Side-chain substitutions in a minibinder against flagellar protein FlaF

The binding site on FlaF, a flagellar protein from a Rhodospirillaceae bacterium, is a largely helical surface where aromatic and aliphatic side chains lie among charged ones. A binder must cover the nonpolar groups while leaving the charges paired or solvated. All structures and binding outcomes described here are computed predictions, not measurements.

Target sequence: MKPDTSAYARAHAATLKGHPLESEALIRAARMLEQARTRPGDTKAFAEALDFNFKLWTVFQADVSDPASPLPLKLREELMSLSLYMDRSIRSLLREFDDKILQGMIDVNRTLASETGRANHSIDRSAGSGLEL

The starting binder has 64 residues and meets the target with an N-terminal loop and two helices: MTSKELFPGVSDEEMEEILEILDRHIELGEKLMRGEVTPEVKAEHKYYYFLYRKAFKRLAESKQ

Co-folded model of the target and the binder:
């Protein structure tokens, strides 16, 4: 069961601008996972997609665990739970390819990106920016 | 598709080592979630993060 990410995006969209979990990083994570999902057997693409997702969510996990984080405690706990969901998903995928697990990770990244992007850039400009993690 | 089919250049022993590193990282993340945010836990969490990143890079390149 996937955690609900919409409260995170709605409550803190402005605070997330420039944060590692901003819309552009999440879109790239989802895209890399999607490409790996459609090319089973491409070891490099699969490993790189999992590595990027692992890096992104671990950086955020460390950030929200800090008592000095400006986010409300409940939101920090929800985001921590989500980061552990990502780690456990990766663990399972290292043992056996599972399309449903990959789709779940993609959905979480996309949903959070969409909520964050909608809140920050409601009008035009899309995500175009490159990712630099 | 099994781990042997996904990562054909990785032995069972190598995969188990990688999974142990990830398990330690998850365990440390769980401590952080419970509020055990000490300098020691944070340092070990970062240490296993880098170990896992290094192992993952080997997964991407290792099958030669």
């Amino acid at each position: 069961m996937k955690p609900d990410t919409s409260a995170y995006a709605r409550a803190h969209a402005a605070t997330l601008k420039g944060h590692p979990l901003e819309s552009e990083a999440l879109i790239r994570a989802a895209r890399m996972l999607e490409q790996a999902r459609t090319r089973p057997g491409d070891t490099k693409a699969f490993a790189e997609a999992l590595d990027f997702n692992f890096k992104l969510w671990t950086v955020f996990q460390a950030d929200v665990s800090d008592p000095a984080s400006p986010l409300p405690l409940k939101l920090r706990e929800e985001l921590m739970s989500l980061s552990l969901y990502m780690d456990r998903s990766i663990r399972s995928l290292l043992r056996e390819f599972d399309d449903k697990i990959l789709q779940g990770m993609i959905d979480v990244n996309r949903t959070l990106a969409s909520e964050t992007g909608r809140a920050n850039h409601s009008i035009d400009r899309s995500a175009g920016s490159g990712l630099e993690l | 598709m099994t781990s042997k089919e996904l990562f054909p250049g990785v032995s069972d022993e190598e995969m188990e080592e990688i999974l142990e590193i990830l398990d330690r990282h998850i365990e440390l993340g769980e401590k952080l979630m419970r509020g055990e945010v000490t300098p020691e836990v944070k340092a070990e969490h970062k240490y296993y993060y880098f170990l896992y990143r290094k192992a993952f890079k080997r997964l991407a390149e290792s099958k030669q």

Each mutant carries one substitution in the binder and is compared with the parent, the best design up to that point.

1. E30→L replaces a first-helix glutamate that lies against target L84 and forms a salt bridge with target R88. The model expects binding to hold. Leucine keeps the L84 contact without the ion pair, and binder H25 gains a hydrogen bond to target T58. The salt bridge seems dispensable, and the parent is retained.

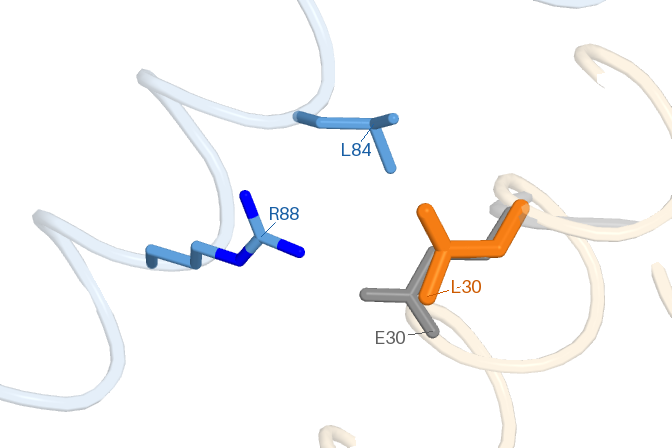
E30→L beside target L84 and R88, with the old side chain in gray, the new one in orange and target residues in blue. These views use one predicted model apiece and draw its polar contacts as dashes; only those that persist from model to model count as bonds in the text.

2. H25→L removes a first-helix histidine that touches target F54 and T58 and hydrogen-bonds to target D87. This renders the binder no more or less sticky in the prediction. Leucine reaches only F54, and binder E16, H45 and Y49 also lose contacts. The contacts do not explain why these losses are tolerated, and histidine stays.

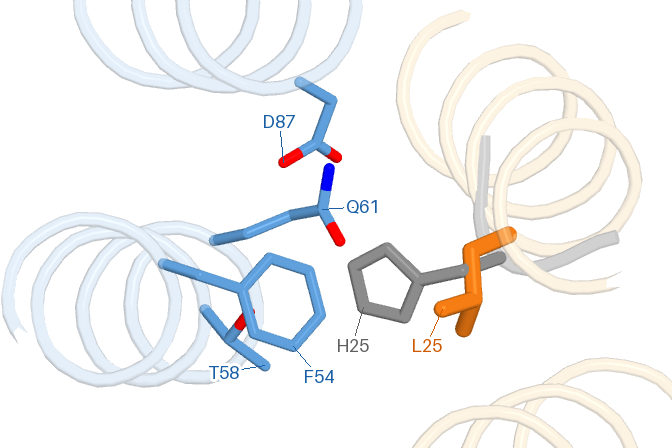
H25→L with target F54, T58, Q61 and D87.

3. F56→L alters a second-helix ring that rests against target A47, L50, D51 and L94. One would expect this mutant to bind more tightly than the parent. Leucine touches target D51 and F54, while binder Y52 now reaches target I90. A smaller side chain may let the helix settle better against the nonpolar patch. This mutant becomes the parent.

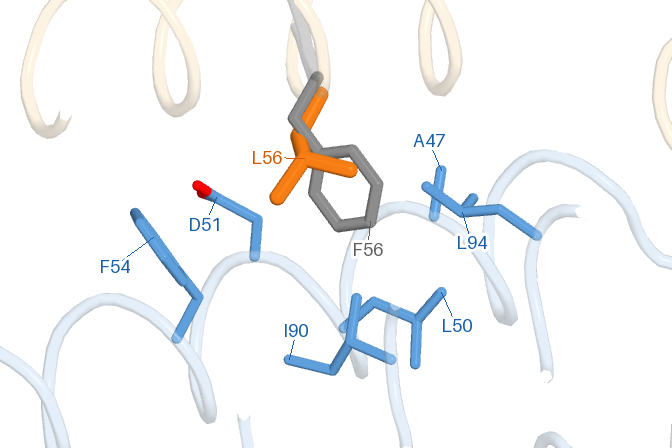
F56→L among target A47, L50, D51, F54, I90 and L94.

4. Y49→Q replaces a second-helix tyrosine lying across target F54, K55 and T58. The model says this greatly weakens the interface. Glutamine keeps F54 and T58 but misses K55, and binder R53 and L56 lose packing against target D51 and F54, respectively, despite small gains elsewhere. A flexible amide is probably a poor substitute for the broad ring, and the change is dropped.

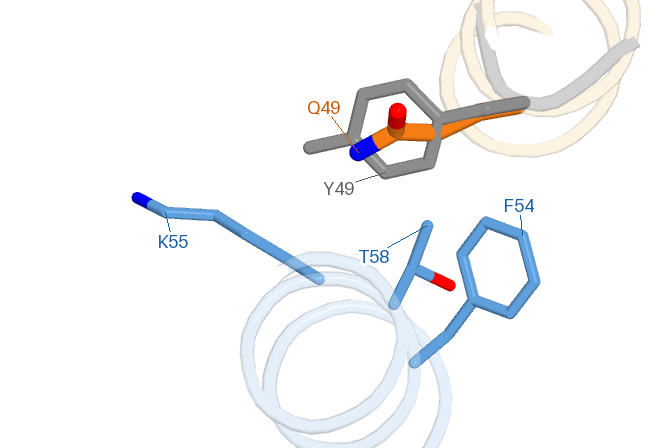
Y49→Q with target F54, K55 and T58.

5. E30→D shortens the glutamate that meets target L84 and R88. The predicted interaction keeps the strength of the parent. Aspartate only grazes L84 and makes no salt bridge, while binder L56 picks up target L50. As with leucine, the result suggests that little depends on this position. Glutamate is kept.

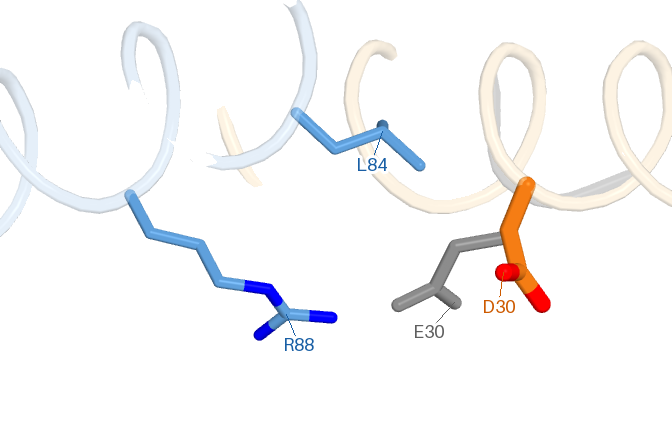
E30→D near target L84 and R88.

6. F7→L changes a loop phenylalanine nestled against target T43, F46 and L94. The model expects binding to fall. Leucine no longer reaches L94, binder M1 loses target P40 and its backbone hydrogen bond to target F97, and binder S3 loses packing against target R95. New contacts from binder P8, M15 and L22 do not make up the difference. The ring, which stays, probably anchors the whole loop.

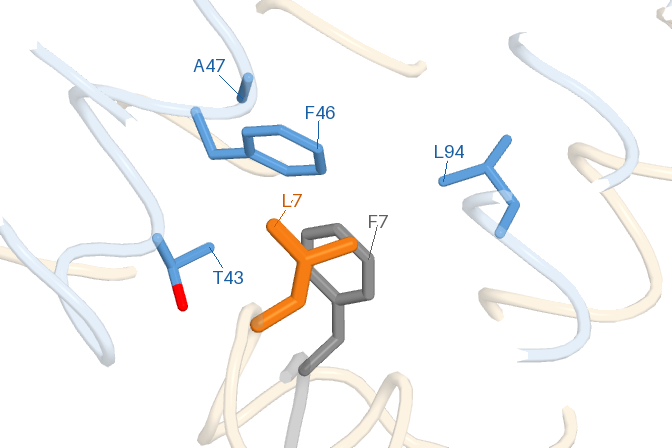
F7→L with target T43, F46, A47 and L94.

7. H25→L, now in the parent carrying L56, again removes the histidine that meets target F54, T58 and D87. Here it makes the binder less sticky in the prediction. Leucine again touches only F54, while binder H45, Y52 and L56 lose packing against target Q61, I90 and F54, respectively. The last two contacts arrived with F56→L, so the histidine may matter more in that arrangement than in the original one. It is retained.

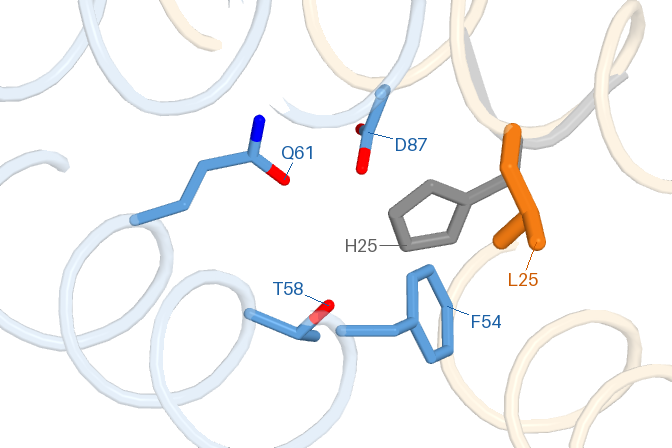
H25→L in the L56 parent, with target F54, T58, Q61 and D87.

8. Y49→N puts a short amide in place of the ring spanning target F54, K55 and T58. One would expect this mutant to bind far more weakly than the parent. Asparagine touches F54 and T58, even hydrogen-bonding to the latter, but misses K55. Binder H25 also loses packing against T58, and binder R53 against target D51. Together the two amides suggest that polar groups cannot replace the ring's surface, and tyrosine stays.

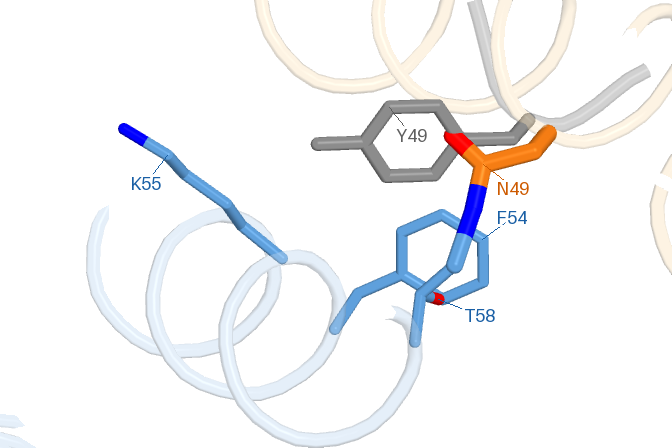
Y49→N with target F54, K55 and T58.

9. Y52→F removes the hydroxyl from a second-helix ring that contacts target F54, I90 and L94. The model says this strengthens the interface. Phenylalanine keeps the same partners, and binder L56 gains target L50. Among such nonpolar neighbors, the hydroxyl probably loses water without finding a good hydrogen bond in return. This mutant, carrying both F52 and L56, becomes the parent.

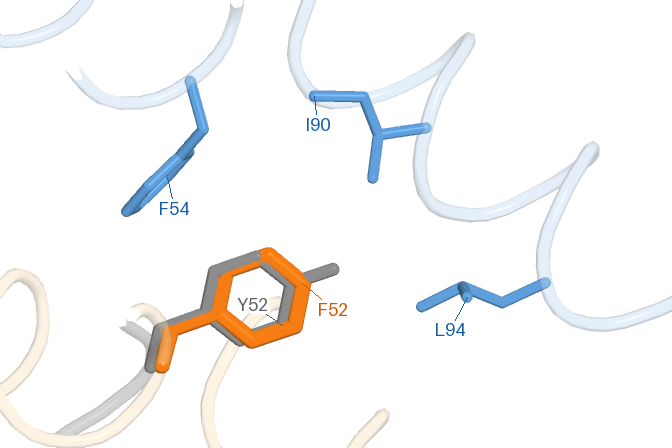
Y52→F against target F54, I90 and L94.

10. L32→M exchanges a first-helix leucine that touches target S65. The computed interaction is about as strong as the parent's. Methionine makes the same contact, and binder L56 reaches target L94. A small polar partner presumably gives little reason to prefer either nonpolar side chain, and leucine remains.

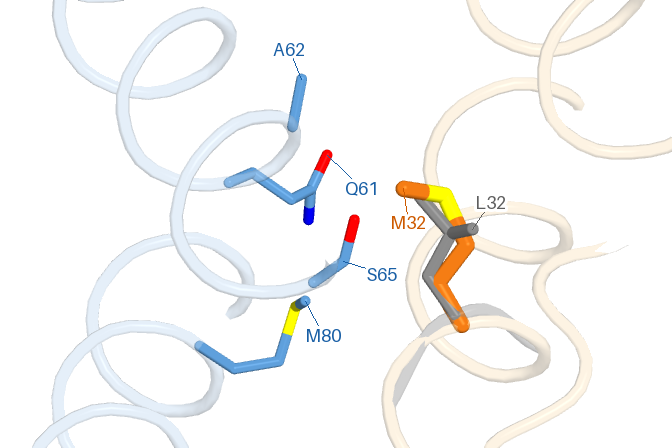
L32→M near target Q61, A62, S65 and M80.

11. K57→N replaces a second-helix lysine that leans against target D51. The model expects binding to hold. Asparagine makes no lasting contact with the target, which suggests that the lysine adds little, perhaps because binder R53 already pairs with D51. The parent is unchanged.

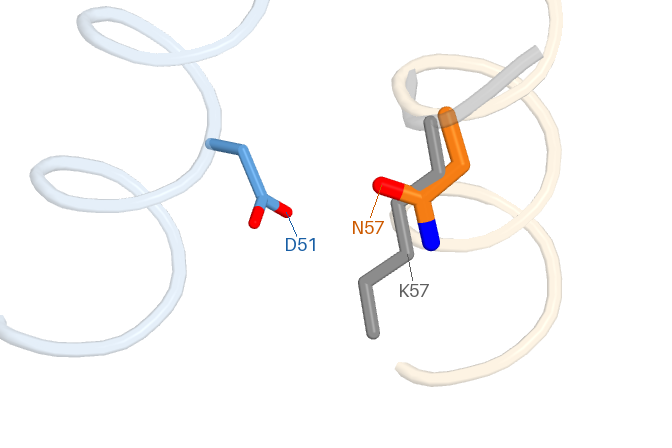
K57→N beside target D51.

12. E16→Q neutralizes a first-helix glutamate that forms a salt bridge with target R95. The modelled binder is about as sticky as before. Glutamine has no persistent partner, while binder A60 gains target K44. The ion pair may be worth little because water competes for both charges. The substitution is not adopted.

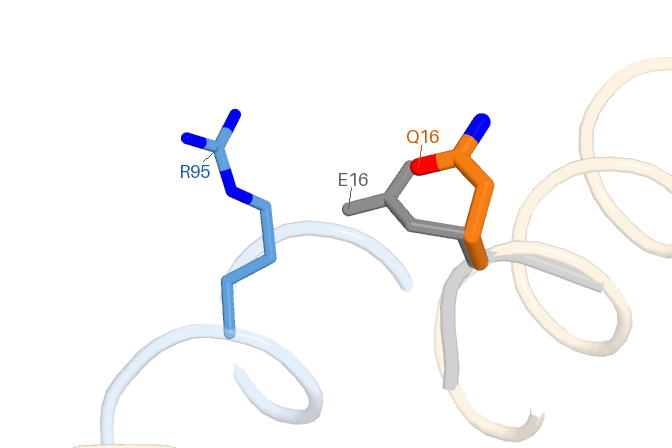
E16→Q beside target R95.

13. I26→R places a positive charge where a first-helix isoleucine rests against target D87 and R88. One would expect this mutant to bind about as tightly as the parent. Arginine touches D87 without forming a salt bridge, binder E30 loses its pairing with R88, and binder L22 gains target F54. With opposite target charges side by side, attraction and repulsion may cancel. Isoleucine is kept.

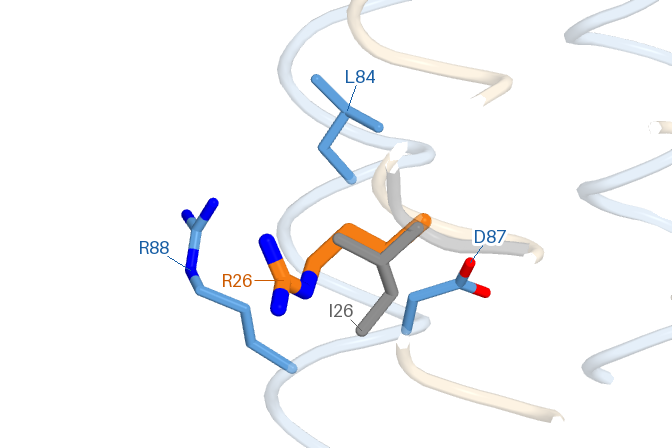
I26→R with target L84, D87 and R88.

14. G29→T adds a side chain at a first-helix glycine that only brushes target Q61, M80 and L84. The model says this leaves the interface intact. Threonine contacts Q61 and L84 and hydrogen-bonds to Q61, but binder L22 loses target D87 and binder M33 loses L84. Filling the gap seems to trade one contact for another, so glycine stays.

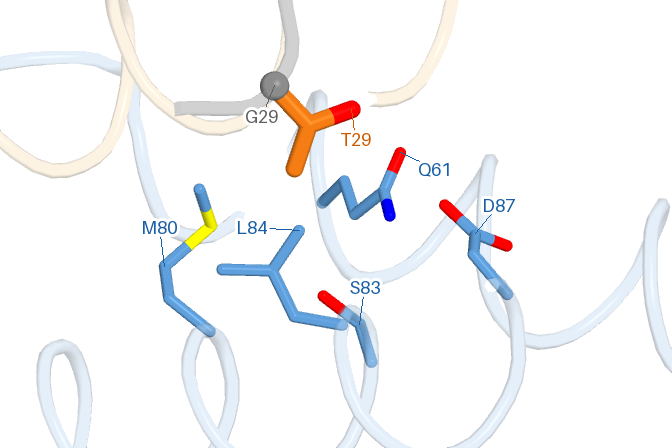
G29→T among target Q61, M80, S83, L84 and D87.

15. I26→Y introduces a ring at the isoleucine that meets target D87 and R88. The predicted interaction matches the parent's in strength. Tyrosine keeps both partners and adds target L84, while the salt bridge to R88 passes from binder E30 to binder D23. As with arginine, the position appears to accept bulk without profiting from it, and the parent stands.

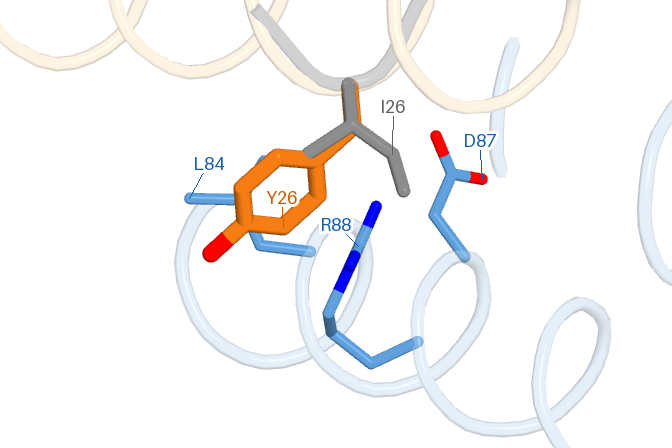
I26→Y with target L84, D87 and R88.

16. L19→E puts an acid in place of a first-helix leucine lying against target L94 and R95. The model expects binding to stay level. Glutamate instead forms a salt bridge with target R91, binder E16 loses its pairing with R95, and binder M15 moves in against L94. This redistribution may offset the lost leucine contacts. The change is not carried forward.

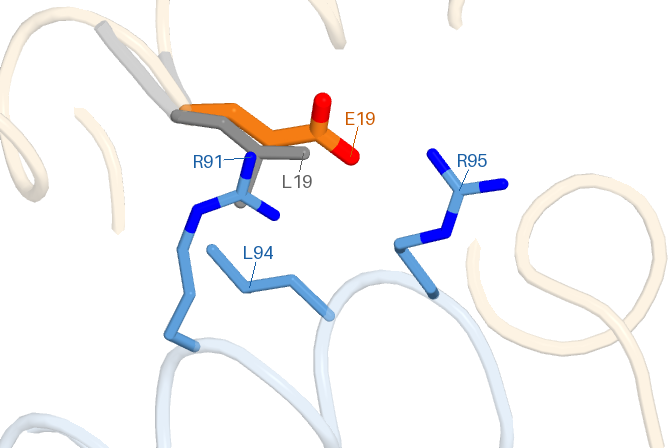
L19→E near target R91, L94 and R95.

17. L22→M lengthens a first-helix side chain that touches target D87, I90 and R91. In the prediction, the binder becomes neither more nor less sticky. Methionine also reaches target F54, and binder K63 gains contacts with target G41 and T43. The added reach may be balanced by the cost of ordering a more flexible side chain, and leucine is retained.

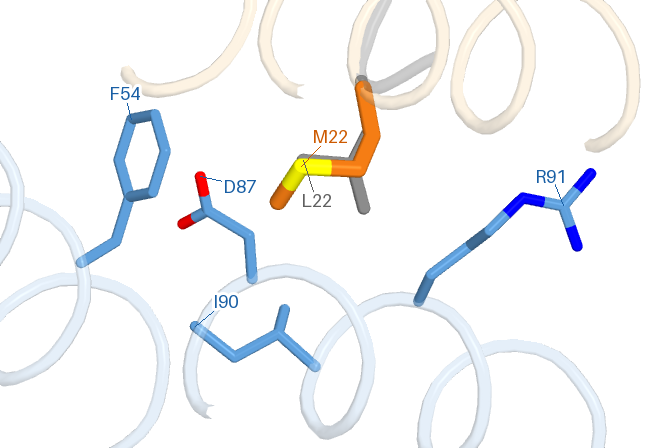
L22→M with target F54, D87, I90 and R91.

The best design overall is Y52→F/F56→L. It is predicted to bind far better than the starting design, and its interface is modelled with confidence.

Final sequence: MTSKELFPGVSDEEMEEILEILDRHIELGEKLMRGEVTPEVKAEHKYYYFLFRKALKRLAESKQ

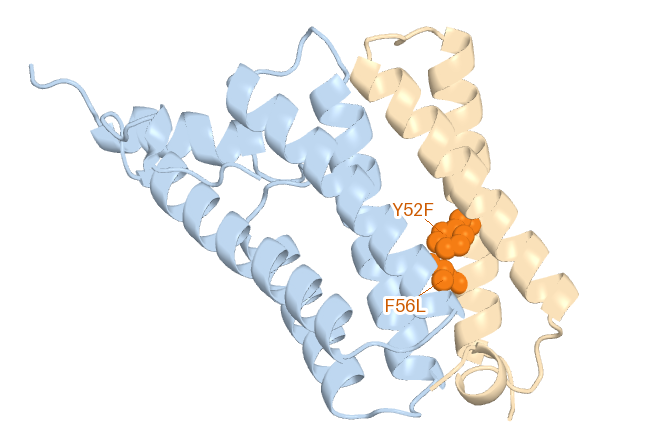
The final complex, with the target in pale blue, the binder in pale orange and the side chains that differ from the start as orange spheres.

The predictions favor a binder that fits closely over the nonpolar patch formed by target L50, F54, I90 and L94. Phenylalanine is preferred to tyrosine at binder position 52, and leucine to phenylalanine at 56. They also favor tyrosine at binder position 49, across target F54, K55 and T58, and phenylalanine at 7, against target T43, F46 and L94. With L56 in place, histidine is preferred at binder position 25, where it can hydrogen-bond to target D87.

The changes to avoid are amides at binder position 49, which carry the largest predicted losses, and leucine at 7 or, alongside L56, at 25. Binder positions 16, 19, 22, 26, 29, 30, 32 and 57 each tolerate the substitutions tried, and neither a new salt bridge nor extra contacts there improve predicted binding. The model therefore favors well-fitted rings and aliphatic side chains on the nonpolar patch over further pairing with the charges around it.